# Editing a minibinder against a sigma-70 region 4 protein

The target is an RNA polymerase sigma factor 70 region 4 type 2 domain-containing protein from a Verrucomicrobiota bacterium, possibly just one domain of it. Its site combines a largely hydrophobic helical surface, edged with charges, and a stretch rich in aromatic and acidic residues.

Target sequence: MSGAGETPDLRWEQIPDPAGFDLEAIWDEEWEKNLLTAALERIKRLVDPEQFQIFDLYCLEQWPAQKVARTLGVGVGRVYLAKHRVGRLLKKEAAKLERGH

Starting binder, 85 residues: SLQAYLNARYYNLMRVLVDQMDEEEFARFFQRRAGGRAVVRREGGEIVVRAVLKSGRRRVRRFRSIEELKRFFLASQRRRLRRSE

In silico complex, binder last:
């Protein structure tokens, strides 16, 4: 061991391409899809329909905020607020599901 | 295609989730996504990921910030979803 706190350069030899870095091979694709799907279903039941529709159009369909506001007849501030509130709830519900609940 | 459309929505949902996480939350999430085969730690001003792949091969990679690690994670997920189309 030649230096405190560092391994000098083996990292370069084992990481051939940042875009192709092979950590993807260790992720569980089926678990991930189930987690996100289940979390979204929980959110749909926990949030009133209009707030969920705002989130769906703005965040999932990627509509511009002004288009969402105009189409649904809500202020644009409500569009940003829905992203924030539903996003926090998504994190909470996903964390519960990760713990096996 | 329908699959590409569904993948895009799925990716966008993942982006929302990741964006909501602070450093500690994302590090824990990343480690769980890796099935316990990776450790994420802040070492000085860097975020260091150490992983043992299923092959037994060891990998170490350093990131300048948690945001850089998030971008790496999301790019990896986007590539995976595109390969499934």
């Amino acid at each position: 061991m030649s230096g405190a706190g560092e391994t000098p350069d083996l990292r370069w030899e084992q990481i051939p391409d940042p875009a192709g870095f092979d950590l993807e091979a260790i992720w569980d694709e089926e678990w991930e899809k189930n987690l996100l799907t289940a979390a979204l279903e929980r959110i749909k039941r926990l949030v009133d329909p209009e707030q969920f529709q705002i989130f769906d159009l703005y965040c999932l369909e990627q509509w511009p905020a002004q288009k969402v506001a105009r189409t649904l007849g809500v202020g644009v501030g409500r569009v940003y607020l829905a992203k924030h509130r539903v996003g926090r709830l998504l994190k909470k519900e996903a964390a519960k599901l990760e713990r096996g609940h | 295609s329908l699959q590409a459309y569904l993948n895009a929505r799925y990716y966008n949902l993942m982006r929302v989730l990741v964006d909501q996480m602070d450093e500690e939350e994302f590090a824990r999430f990343f480690q769980r996504r890796a099935g316990g085969r990776a450790v994420v730690r802040r070492e000085g001003g860097e975020i260091v990921v150490r992983a043992v792949l299923k092959s037994g091969r060891r990998r170490v990679r350093r990131f300048r910030s948690i945001e850089e690690l998030k971008r790496f994670f999301l790019a990896s997920q986007r590539r995976r979803l595109r390969r499934s189309e």

All structures and binding outcomes here are computed, not measured in a laboratory. Each round edits the current lead, initially the starting binder, and is compared with it.

## Round 1

Q: What do R9S, A34F and R59N do?

A: Predicted binding is much weaker, so the starting binder stays. Binder R9, in the first helix, loses its salt bridges to target D56 and E61, which serine cannot replace. F34 adds bulk against target L23, I26 and W27, while N59 still touches target F21. The lost charge pairing is a plausible cause, but the pose also shifts and no edit is isolated.

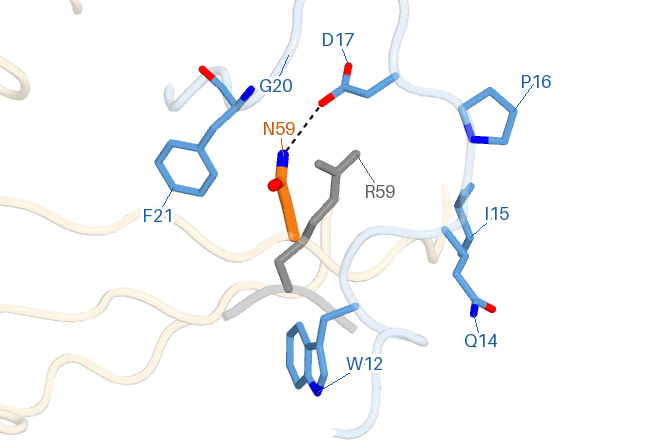
R59N near target I15, D17 and F21, with the old side chain gray, the new one orange and target residues blue. Only one of the repeated predictions is pictured each time, with dashes for its possible hydrogen bonds; the discussion ignores those that don't recur across predictions.

## Round 2

Q: How does R33S fare?

A: It is predicted to improve binding and becomes the current lead. In the binder's second helix, arginine lay against target W27, W31 and E32, forming a salt bridge with E32. Serine gives up that bridge but still touches W27, and its backbone hydrogen-bonds to the backbone of target D28. A small residue may let this helix settle more comfortably.

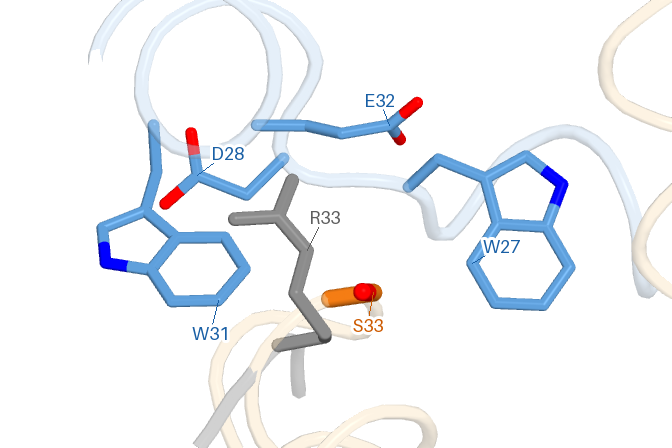
R33S beside target W27, D28, W31 and E32.

## Round 3

Q: What follows from N12Q, F73Q and R79N?

A: Predicted affinity decreases, and the edits are dropped. Binder N12 hydrogen-bonds to the backbone of target L60, a bond the longer glutamine loses. Q73 still meets target W27, though without an aromatic ring, and position 79 has no consistent contact either way. The pose moves and binder Y5 leaves target E61, so several losses may contribute.

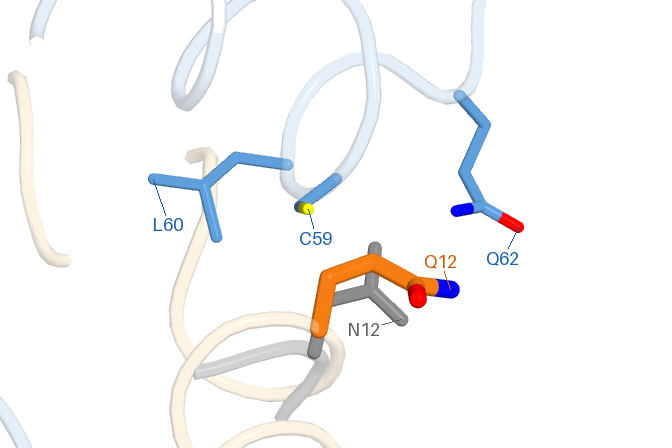
N12Q beside target C59, L60 and Q62.

## Round 4

Q: What about Y10L, A27L and Q77F?

A: Predicted binding is essentially unchanged, and the current lead stays. Binder L10 keeps tyrosine's packing on target K33 and L36 but lacks its hydrogen bonds. F77, in the third helix, trades a hydrogen bond to target E32 for packing on E32 and L36. Binder position 27 makes no lasting contact before or after.

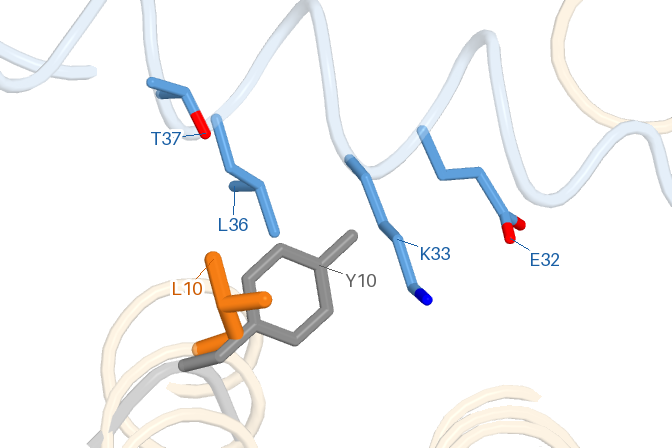
Y10L near target E32, K33 and L36.

## Round 5

Q: And Y10L, Q20E and Q77F?

A: The predicted effect is positive, and all three enter the current lead. Binder L10 and F77 again replace hydrogen bonds with a greasier surface around target L36. E20 keeps glutamine's contacts with target G87, R88 and K91, and its negative charge may suit that basic patch, although no new salt bridge appears. The difference from round 4 could reflect adding Q20E, omitting A27L, or both.

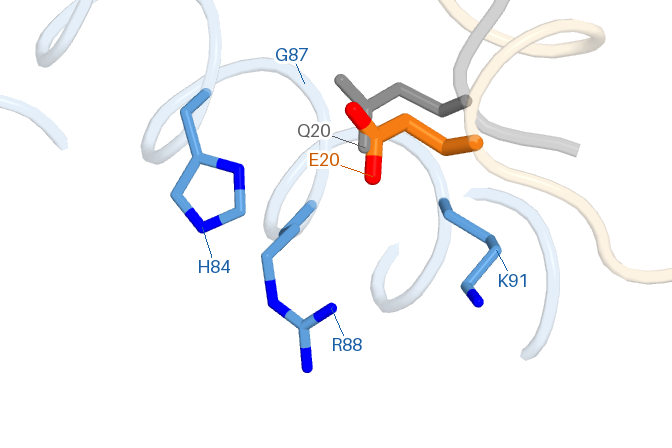
Q20E facing target G87, R88 and K91.

## Round 6

Q: How do L17Y, A34M and R80M turn out?

A: They are predicted to impair binding and are not kept. Binder Y17 adds target L36 to leucine's contacts with L90, K91 and A94, and M34 reaches target L23. M80 loses arginine's salt bridge to target E32. The pose shifts, suggesting that the extra bulk may displace the binder, though the missing charge could also matter.

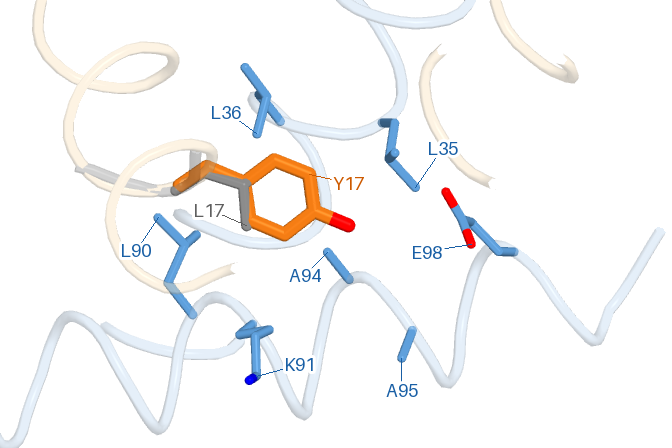
L17Y among target L36, L90, K91 and A94.

## Round 7

Q: What does K54S change?

A: Predicted affinity holds steady, so lysine stays. This binder loop position only grazes target A25 and I26 with either side chain, leaving little to lose.

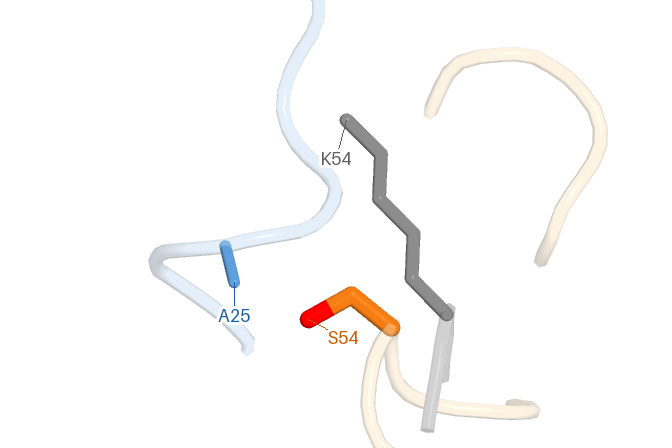
K54S near target A25.

## Round 8

Q: What comes of V16L, F30L and R58E?

A: The predicted effect is neutral, and none is adopted. Binder L16 keeps valine's contacts with target F55, C59 and L90 and extends to K83 and G87. L30 retains target W27 but loses L23, and E58 gives up arginine's packing on target W12. Gains and losses may cancel, or each may be minor.

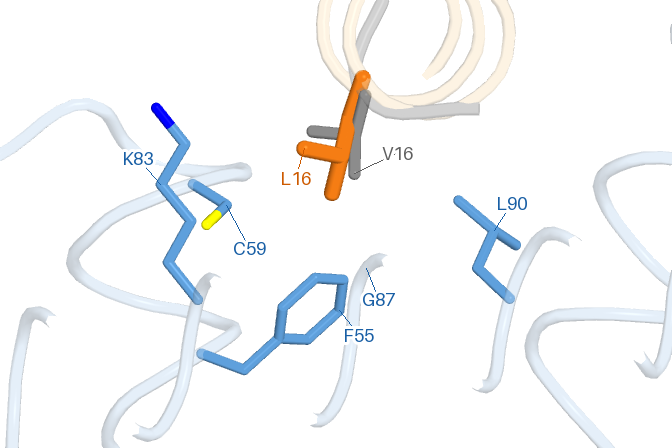
V16L among target F55, C59, K83, G87 and L90.

## Round 9

Q: How does V60F compare?

A: Predicted binding stays about level, and valine remains. On the binder's third strand, valine hardly reaches the target. Phenylalanine rests against target W12, E13 and P16, and a backbone hydrogen bond to D17 appears. The contacts do not explain why this brings no gain.

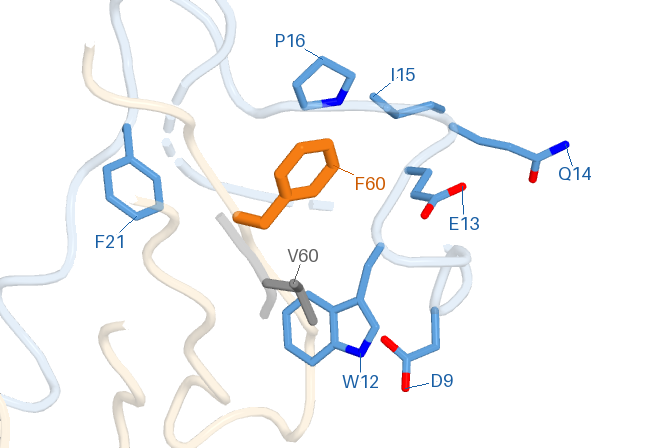
V60F near target W12, E13 and P16.

## Round 10

Q: What happens with L17Y, R59Y and R80W?

A: Predicted binding is weaker, so the current lead stands. Binder Y17 gains a hydrogen bond to target E98, while Y59 leaves target F21 for I15 and D22. W80 loses both the salt bridge to target E32 and the packing on W27. As in round 6, L17Y accompanies the loss of R80, so their effects cannot be separated.

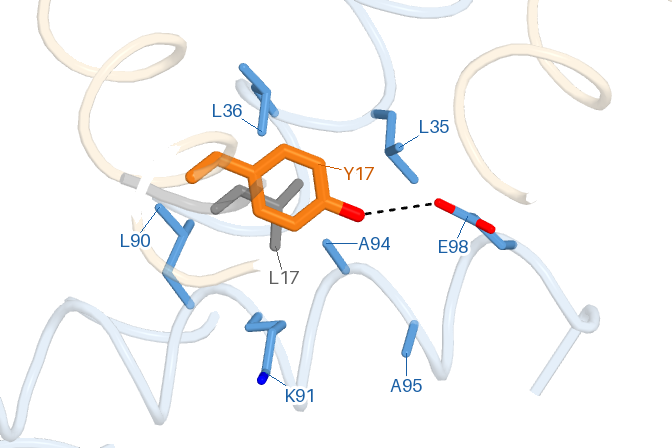
L17Y near target L36, L90, K91 and E98.

## Round 11

Q: Where do E20D, A51R and L53K lead?

A: Predicted affinity is much the same, and the edits are set aside. Binder D20 loses touch with target G87 but forms a salt bridge with K91, consistent with an acid suiting this spot. On the second strand, R51 reaches target F21, while K53 abandons leucine's hydrophobic contact with target L23. The pose shifts without a net benefit.

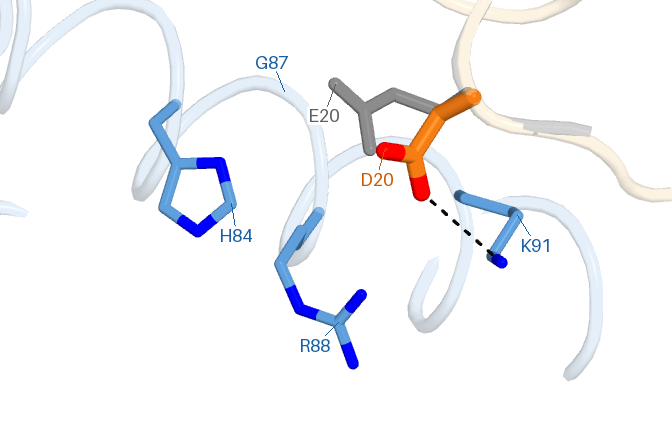
E20D facing target G87, R88 and K91.

## Round 12

Q: What does S33R do?

A: The predicted effect is negative, and serine stays. Arginine at binder position 33 now lies on target W31 and pairs with E98, giving up the W27 contact and the backbone bond to D28. Neighbouring binder R32 loses its own contacts with target D28 and W31. Together with round 2, this suggests that the long side chain fits poorly even when it finds a salt bridge.

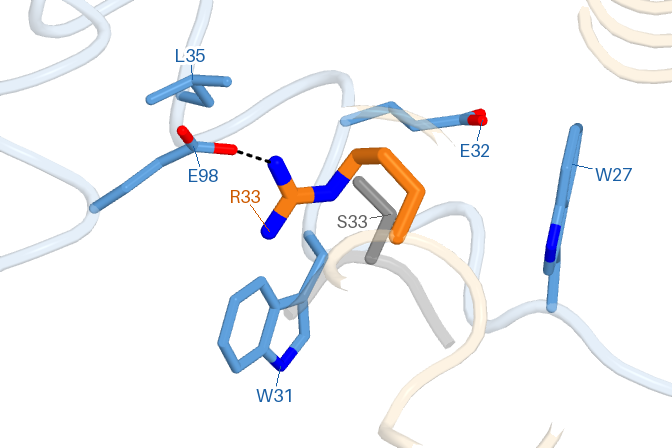
S33R near target W27, W31, E32 and E98.

## Round 13

Q: What is the result of N12I, M14Y and R32V?

A: Predicted affinity decreases sharply, and all three are discarded. Binder I12 has no side-chain donor for the hydrogen bond to the backbone of target L60, and V32 cannot keep arginine's salt bridge to target D28. Y14 preserves methionine's packing on target E32 and L36 and adds a hydrogen bond to E32. The lost polar links are plausible causes, though neither is tested alone.

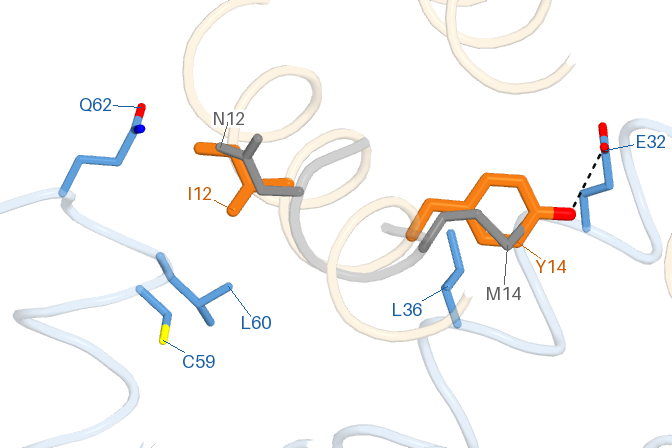
N12I and M14Y with target E32, L36, L60 and Q62.

## Round 14

Q: How does S76D play out?

A: Predicted binding is neither stronger nor weaker, so serine is retained. In the binder's third helix, serine only brushes target W27. Aspartate hydrogen-bonds to it but sits near the similarly charged target D22, which may offset the benefit.

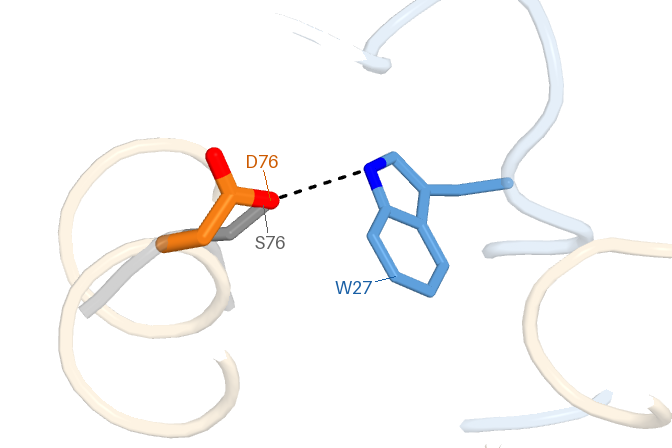
S76D beside target W27.

## Round 15

Q: What about K54R?

A: Predicted affinity shows no real change, and the edit is not adopted. Binder R54 hydrogen-bonds to the backbone of target A25, which lysine only skims. With serine also neutral here, this position appears to contribute little.

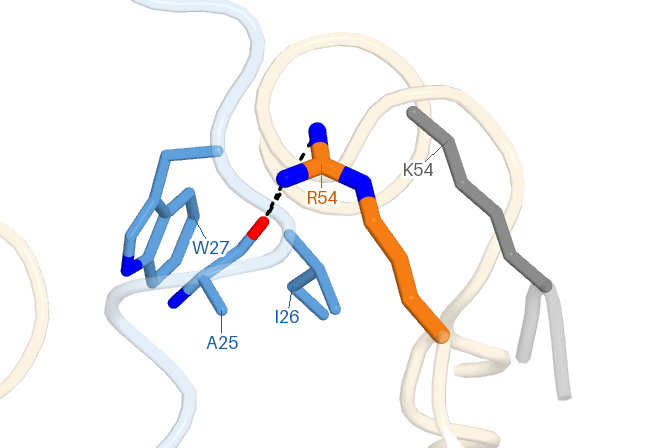
K54R near target A25, I26 and W27.

## Round 16

Q: What do L10R, R58N and F73Y bring?

A: The predicted effect is negligible, leaving the current lead in place. Binder R10 loses most of leucine's packing on target K33 and L36, and N58 lets go of target W12. Y73 keeps a ring against target W27 and adds a hydrogen bond to E32, which may compensate.

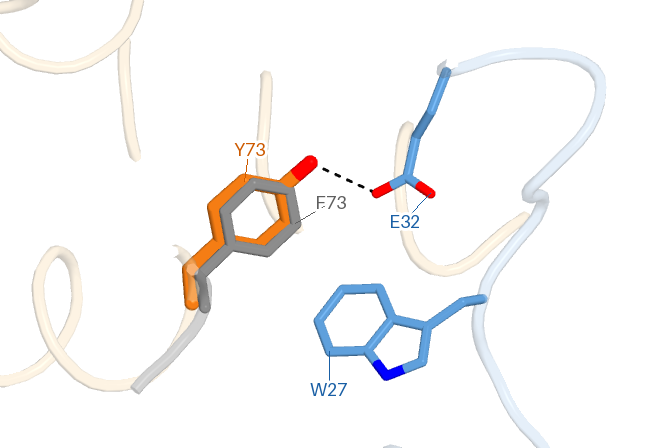
F73Y beside target W27 and E32.

## The best design

The round 5 design, carrying R33S, Y10L, Q20E and Q77F, is the best overall. Its predicted binding is much stronger than the starting binder's, and its interface is modelled with confidence.

Final sequence: SLQAYLNARLYNLMRVLVDEMDEEEFARFFQRSAGGRAVVRREGGEIVVRAVLKSGRRRVRRFRSIEELKRFFLASFRRRLRRSE

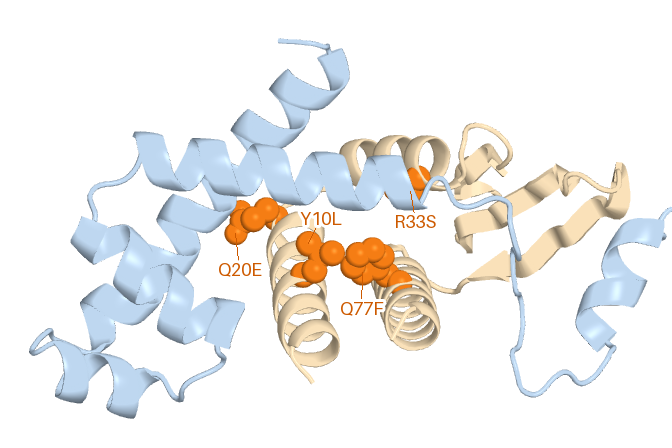
The final complex, with the target pale blue, the binder pale orange and side chains that differ from the start as orange spheres.

## What this target wants

The predictions favor hydrophobic binder residues at 13, 14, 16 and 17, covering target L36, L40, F55 and L90, with F77 also meeting L36. Binder rings at 30, 72 and 73 cover target F21, L23 and W27.

Around this packing, the favored design keeps binder R9 against target D56 and E61, R32 against D28, and R80 against E32. Binder N12 bonds to the backbone of target L60, and an acid at 20 appears to suit target R88 and K91. The clearest preference, tested alone in both directions, is serine over arginine at binder position 33.

The predictions argue against replacing those three arginines or N12, or adding bulk at binder positions 17 and 34, although that evidence comes from combined edits. Extra contacts at binder positions 54, 60 and 76 bring no predicted gain.